# Side-chain replacements in a minibinder against GrpE

The target was GrpE from the Patescibacteria group, a nucleotide exchange factor for the chaperone DnaK. Nothing was measured in the laboratory: all structures and effects on binding are computed predictions.

Target sequence: MDEIKQNGEEKNAPTPAQKTELTVEEKLAEAEKQRDEYLAGWQRAKADFLNYKKDEGKRFEDLIRFANEDILEELIGVLDSFDLGLAALEKAGPVEKGVYMVRSKLDNVLKQRGLEILSVKIGDKFDPSLSEAMVEIESEQPVGTILEIIESGYKLRDKILRPARVKVSKGKG

Starting binder sequence: SGSGEDREKMRQRKPAFANFTLADAGYERAIRKAEVANSDTYRALMAALPFMKQFKEDAKRAVQ

Predicted starting complex, target first:
């Protein structure tokens, strides 16, 4: 508005209602709202992460509880890969006891959910209901004696998910 | 220099890290299967992911 326009002049200045420019107060409020929304999201994500940390063992139990057989087989393969990695390093020297304690805790969690390692041991008689004989080797042991466990077997309650893979004796002939 | 033992440890570390890489790939395959087929399992896999990562890191540290 032009100051000389008080004598009945039309307004030159744009009316406040026409401007889309937000006032400083309106811009601040909008920025504060966006900040508060981001902060709430970040605080929620942080709380979710802290809850996961508190319940690390519980989360693994839930994973086993909800996984179907196909996904359980993938998870068993993950454990197999860890065990092969540890076995390779055992040839180079001792591995810290704490790693074995973690691995044992995972076995206990699996067992509580009905997922158990098959009871197959070196020296046992080969049992085709629990094991696959991958190789037959001449040895001093009786025919059908398990000489080595190549890969652990697993059952979910009373169902074999996968057999153990073993080497067996074919005797000396 | 003990190069025989050091070389053997280095040889064993390669297969160990390869197996830990396979473990990561297997867990990712499990996630992908669950994402398509089973939302309860997918959420459980994602919730347990930090635990599995911590276990893998502990195993890697123990073998170095």

The 64-residue starting design laid two helices against a helical surface of GrpE. Along its first helix, K9, Q12 and A16 met the target between G85 and A92, while N19, F20 and A23 gathered around target S81, F82 and G85. Farther along, Y27 touched target L75, R29 formed a salt bridge with target E74, and K33 paired with target D70 and E74.

On the binder's second helix, T41, A44, L45 and A47 followed the target from R59 to I71. F51 lay against target E56, F60 and L106, and F55 against target F82, V102, R103 and L106. Each variant was made from the best design so far, called the parent, and compared with it.

1. A16G/A34S ranked worse than the starting design. Binder A16 had rested on target G85 and L89, and A34 had grazed target I71, but the variant could not be placed reliably. Glycine and serine both favor a helix less than alanine does, so the first helix may have been loosened as well as losing nonpolar surface. Neither replacement was kept.

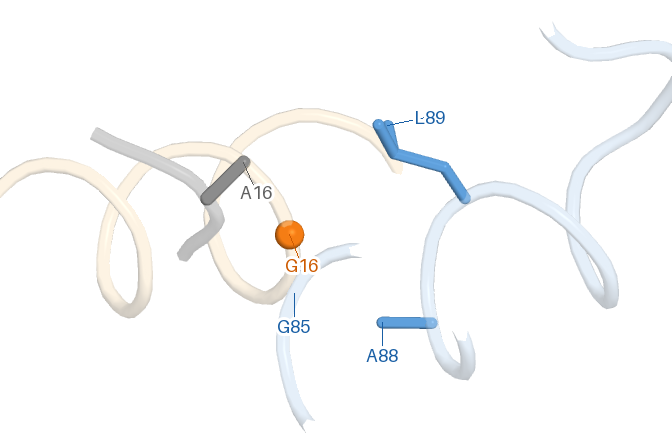
A16G near target G85, A88 and L89, with the old side chain gray, the new one orange and target residues blue. Only one of the repeated predictions is pictured each time, with dashes for its possible hydrogen bonds; the description keeps to bonds found in a majority of the models.

2. Y27L/F51G was predicted to boost binding. Binder position 27 moved from target L75 to V78, while position 51 gave up target E56, F60 and L106 and only brushed V102. The whole binder shifted: A30 and L45 now met target L75, and T41 traded a hydrogen bond to the backbone of target F66 for one to R113. Removing two bulky rings may have let the helices settle differently, though neither replacement can be credited alone. This variant became the parent.

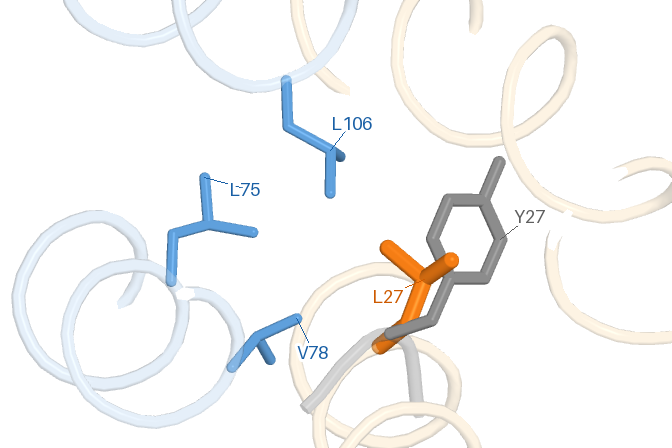
Y27L with target L75, V78 and L106, the old binder laid onto the new pose.

3. N19G/E35Q came out ahead in the prediction. Binder N19 had leaned on target L84 and G85, whereas glycine only skimmed these two, S81 and F82. Binder position 35 had no lasting contact in either form. Dropping a side chain opposite a target glycine may let two helices fit more easily, although that change was not tested alone. Both replacements were carried forward.

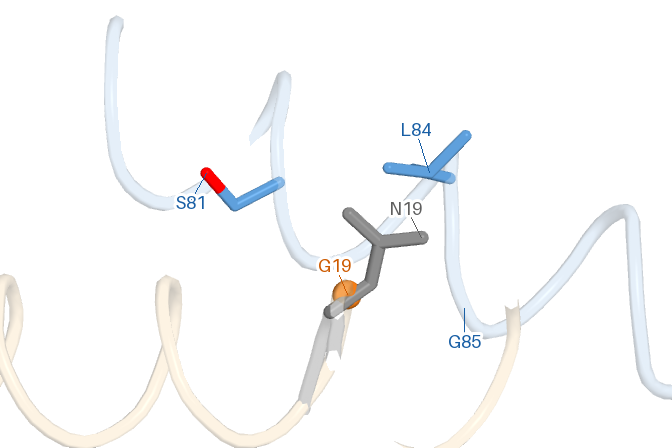
N19G beside target S81, L84 and G85.

4. A16Q/N38H ranked far worse, and the parent stayed. Binder A16 had touched target L89, and N38, in the loop between the helices, had hydrogen-bonded to target N68. No dependable arrangement emerged for the variant. Glutamine may be too long for the alanine's space, or histidine may be unable to reproduce the hydrogen bond.

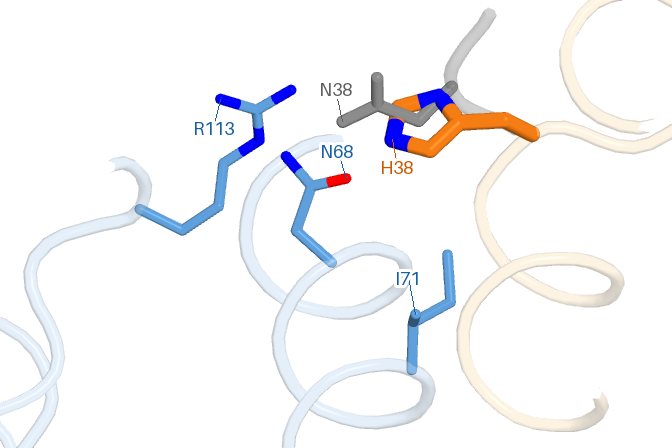
N38H with target N68, I71 and R113, the variant laid onto the parent's pose.

5. F20H/L45V was expected to reduce affinity sharply. In the parent, F20 covered target F82, G85 and L89, and L45 spanned target L75 and V109. The variant's position was uncertain. Histidine is more polar than phenylalanine and valine is shorter than leucine, so either hydrophobic patch could have suffered.

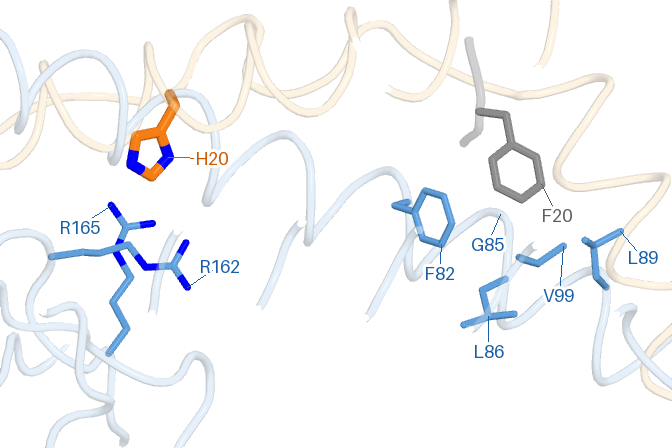
F20H overlaid on the parent's pose, with target residues including F82, G85, L86, L89 and V99.

6. F20Y fell far behind the parent in the prediction. Tyrosine held none of the phenylalanine's contacts with target F82, G85 and L89, and found no steady substitute. Binder F55 also left target G98 and V102 for L89, and Q12 lost target A92. The only addition was a hydroxyl, which suggests that this nonpolar site has neither room nor a hydrogen-bond partner for one.

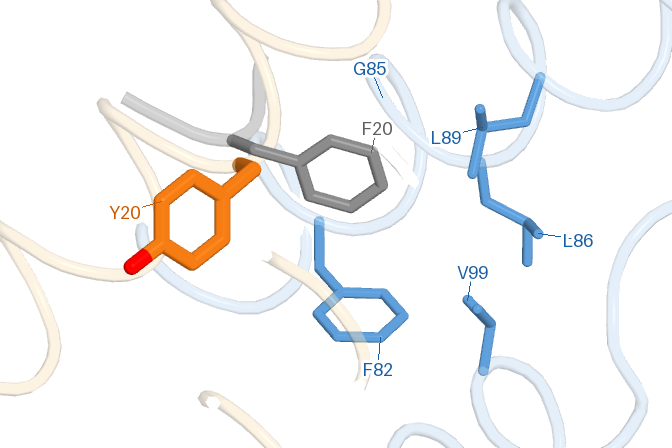
F20Y among target F82, G85, L86, L89 and V99.

7. With A23F, binding was predicted to diminish greatly. The binder's alanine had sat against target S81 and F82, and the variant had no trustworthy placement. Where a methyl group fills the gap between helices, an aromatic ring would probably force them apart.

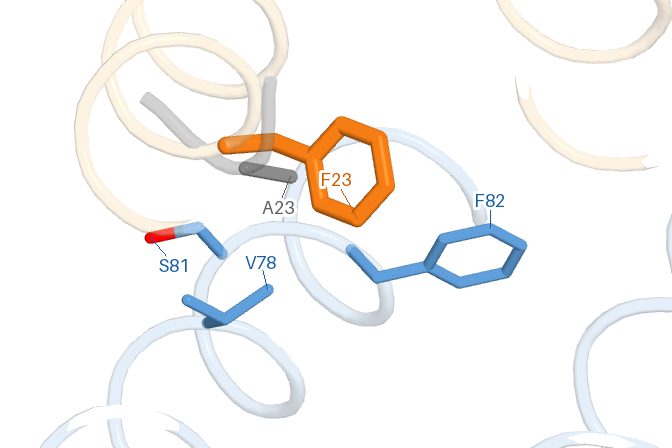
A23F next to target V78, S81 and F82.

8. K33R/A47D ranked far worse. Binder K33 had lain along target D70 and I71 and formed salt bridges with D70 and E74, while A47 had only grazed target K105. The new contacts could not be established. Arginine keeps the charge but changes its geometry, and aspartate is a poor helix former that is costly to bury, so either could be responsible.

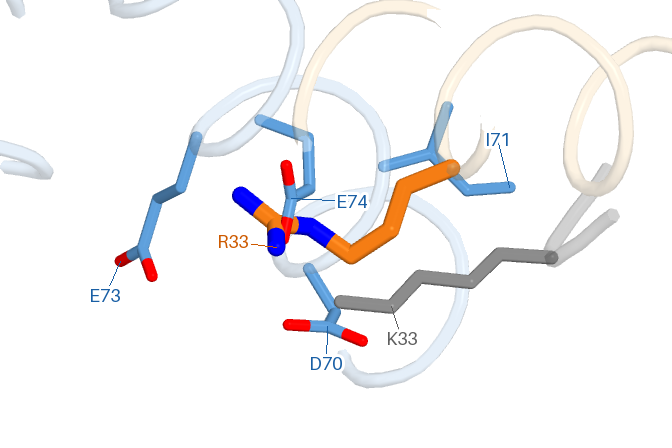
K33R with target D70, I71, E73 and E74, superimposed on the parent's pose.

9. For T41E, the expected result was a large reduction in affinity. Binder T41 had hydrogen-bonded to target R113. Glutamate might seem a natural partner for that arginine, yet no convincing complex was obtained. Its greater length may have put the charge in an unsuitable place, since opposite charges pair well only when the geometry allows.

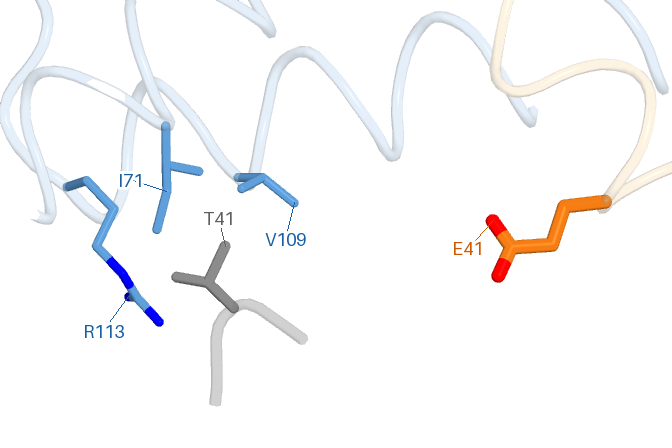
T41E laid onto the parent's pose, near target I71, V109 and R113.

10. A23T came out far behind in the prediction. The alanine's fit against target S81 and F82 gave way to an unresolved binding mode. Threonine is much smaller than phenylalanine, but it branches next to the backbone and adds a hydroxyl. Together, the two results suggest very little spare room at binder position 23.

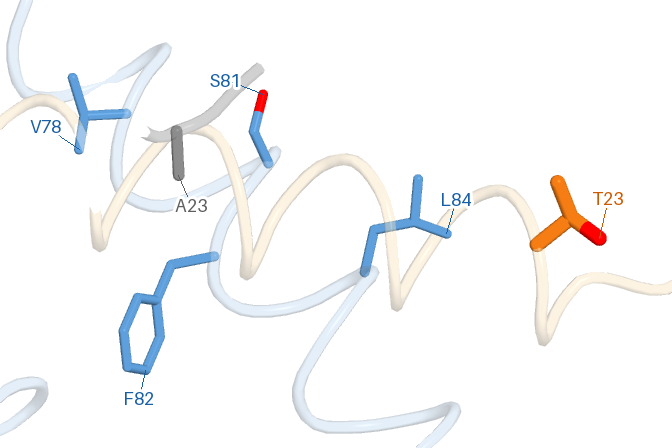
A23T with target V78, S81, F82 and L84, overlaid on the parent's pose.

11. Q12N/L45Y was predicted to diminish binding severely. Binder Q12 had reached target A88, K91 and A92, and L45 had contacted target L75 and V109. The variant could not be positioned with confidence. Asparagine may have fallen short at the first site, or tyrosine may have crowded the second with its polar-tipped ring.

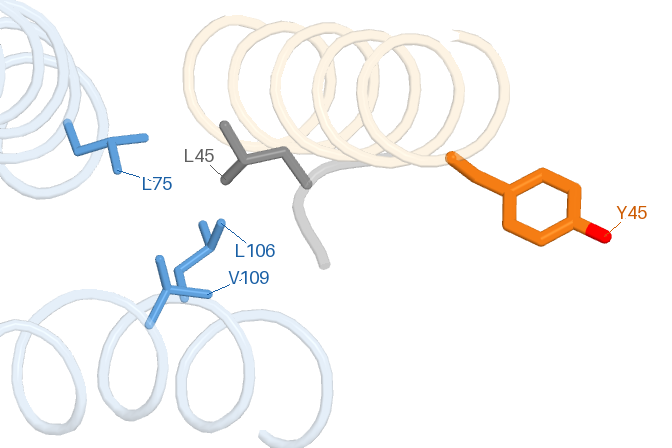
L45Y on the parent's pose, with target L75, L106 and V109.

12. L45M ranked far worse than the parent. No reliable contacts succeeded those of the leucine with target L75 and V109. Methionine is hydrophobic and similar in volume, but it is unbranched and more flexible, so this site probably depends on shape as well as on nonpolar character.

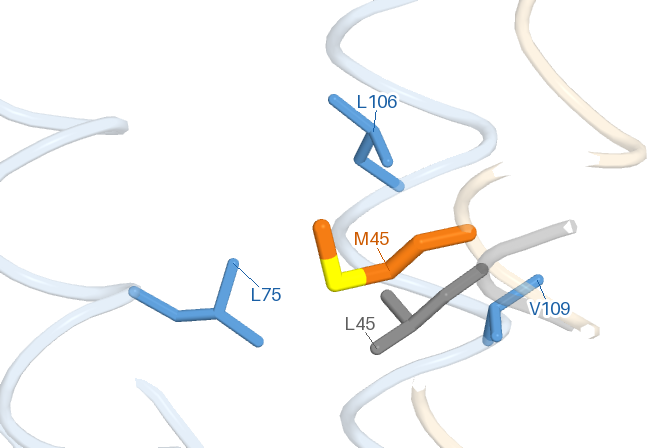
L45M beside target L75, L106 and V109.

13. A23M/F55Q was expected to reduce affinity by a wide margin. Binder A23 had met target S81 and F82, and F55 had occupied a patch formed by target F82, G98, V99 and V102. Where the variant would sit was unclear. Methionine fits the pattern of oversized residues at position 23, but placing a polar glutamine on a hydrophobic patch could also have been costly.

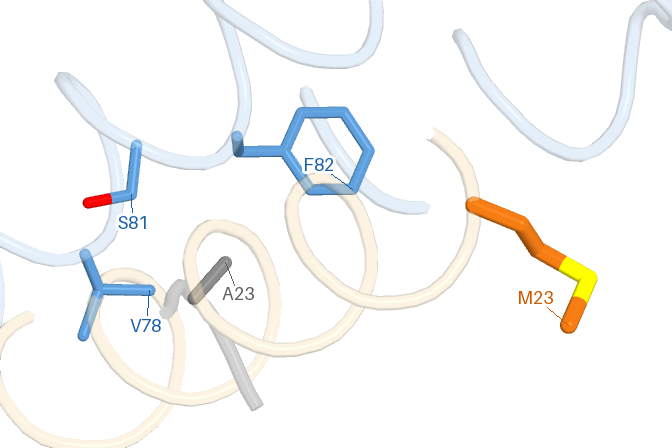
A23M near target V78, S81 and F82, superimposed on the parent's pose.

14. K33H came out behind in the prediction. Histidine still rested on target D70 and I71, but a hydrogen bond to target E74 took the place of the lysine's salt bridges. Binder R29 also lost its salt bridge to E74, and target V109 passed from binder L45 to A44. Being shorter and mostly neutral, histidine probably complements this acidic patch less well. Lysine was retained.

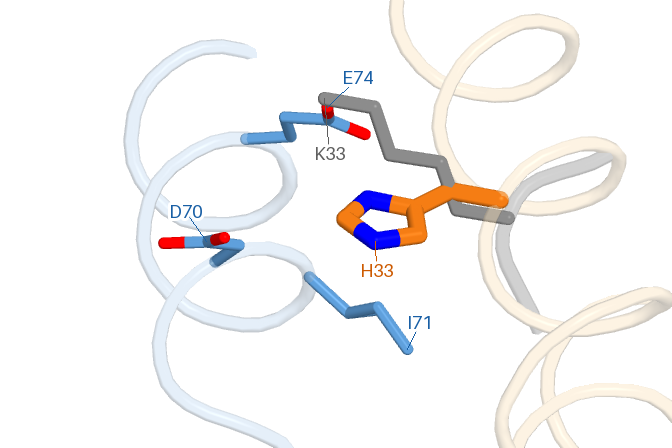
K33H facing target D70, I71 and E74.

15. L45V, this time alone, ranked far worse. The leucine had bridged target L75 and V109, and with valine the binder found no well-defined position. This replacement was therefore sufficient for a loss like that of variant 5, which leaves the effect of F20H unknown. Valine may lack the reach to touch both target residues.

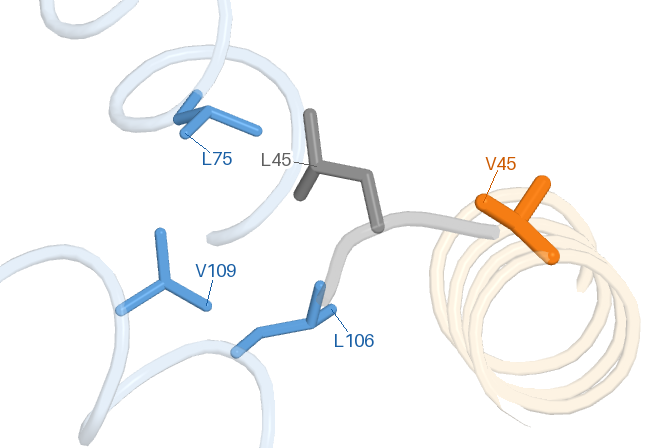
L45V with target L75, L106 and V109, laid onto the parent's pose.

16. G19N/R29Y was predicted to diminish binding greatly. Binder G19 had lightly touched target S81, F82, L84 and G85, and R29 had lain against target E74 in a salt bridge. The modelled complex was too uncertain to interpret. Tyrosine removes the positive charge, and the restored asparagine may crowd a close approach, in keeping with variant 3. Their shares cannot be separated.

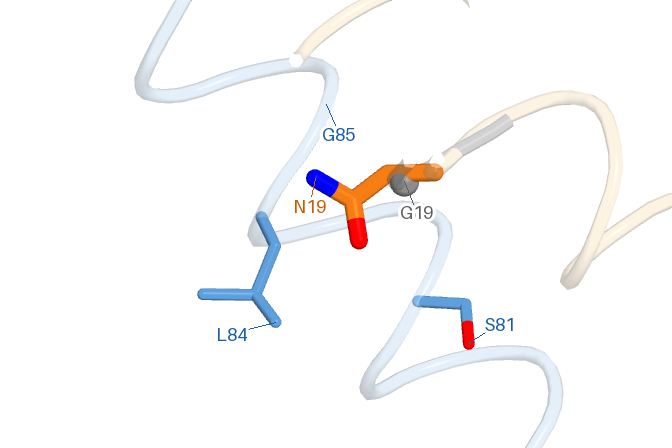
G19N opposite target S81, L84 and G85.

17. F55I was expected to enhance affinity. Isoleucine kept the contacts with target F82, V99 and V102 and let go of G98, while binder A48 gained a contact with target K105. A more compact side chain that remains hydrophobic may have allowed the second helix to seat better. This variant became the parent.

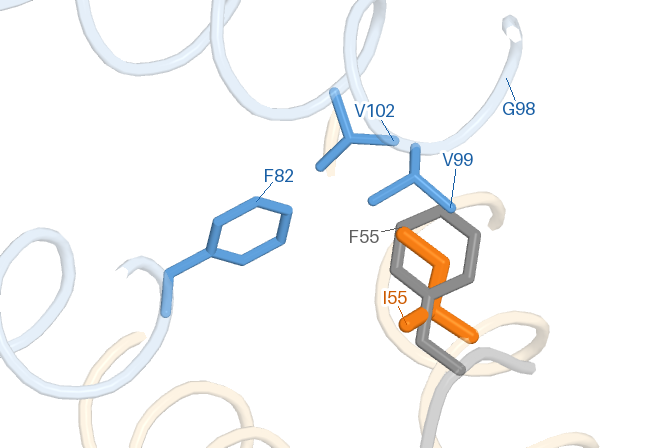
F55I among target F82, G98, V99 and V102.

18. P15I ranked about level with the parent. Binder P15 had made only glancing contact with target G85 and A88. Isoleucine settled against target L84 and A88, and binder A16 regained target G85. The added contacts do not explain the unchanged ranking, and proline was kept.

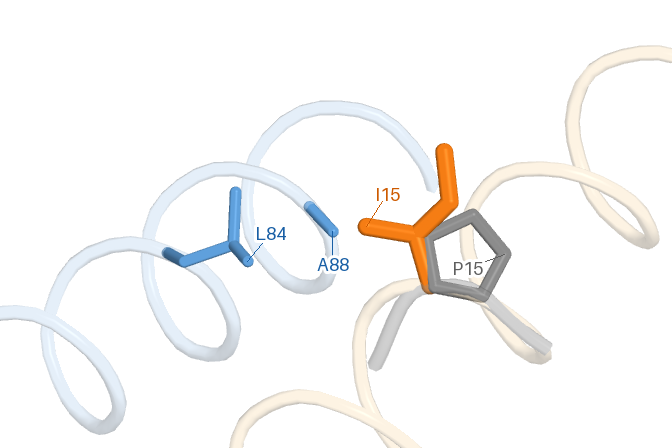
P15I alongside target L84 and A88.

The best design overall was variant 17, which carried N19G/Y27L/E35Q/F51G/F55I. It ranked far better than the start, and its interface was predicted with confidence.

Final binder sequence: SGSGEDREKMRQRKPAFAGFTLADAGLERAIRKAQVANSDTYRALMAALPGMKQIKEDAKRAVQ

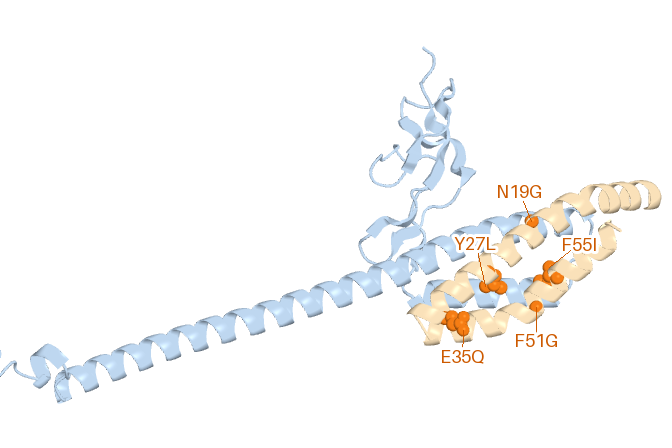
The final complex, with the target pale blue, the binder pale orange and side chains that differ from the start as orange spheres.

Against this target, the predictions favor closely fitted hydrophobic side chains at three binder positions: phenylalanine at 20 against target F82, G85 and L89, leucine at 45 between target L75 and V109, and isoleucine at 55 on target F82, V99 and V102. Where the helices pass closely, they favor alanine at binder position 23 and, on the evidence of paired replacements only, alanine at 16 and glycine at 19. Leucine at 27 and glycine at 51 are preferred, as a pair, over two aromatic rings.

Around this core, the favored designs present K33 and R29 to the acidic patch of target D70 and E74, and N38 to target N68, although only K33 was tested alone. The predictions argue against extra bulk at binder position 23, a hydroxyl on the ring at 20, histidine at 33, glutamate at 41, and even seemingly conservative substitutes for the leucine at 45.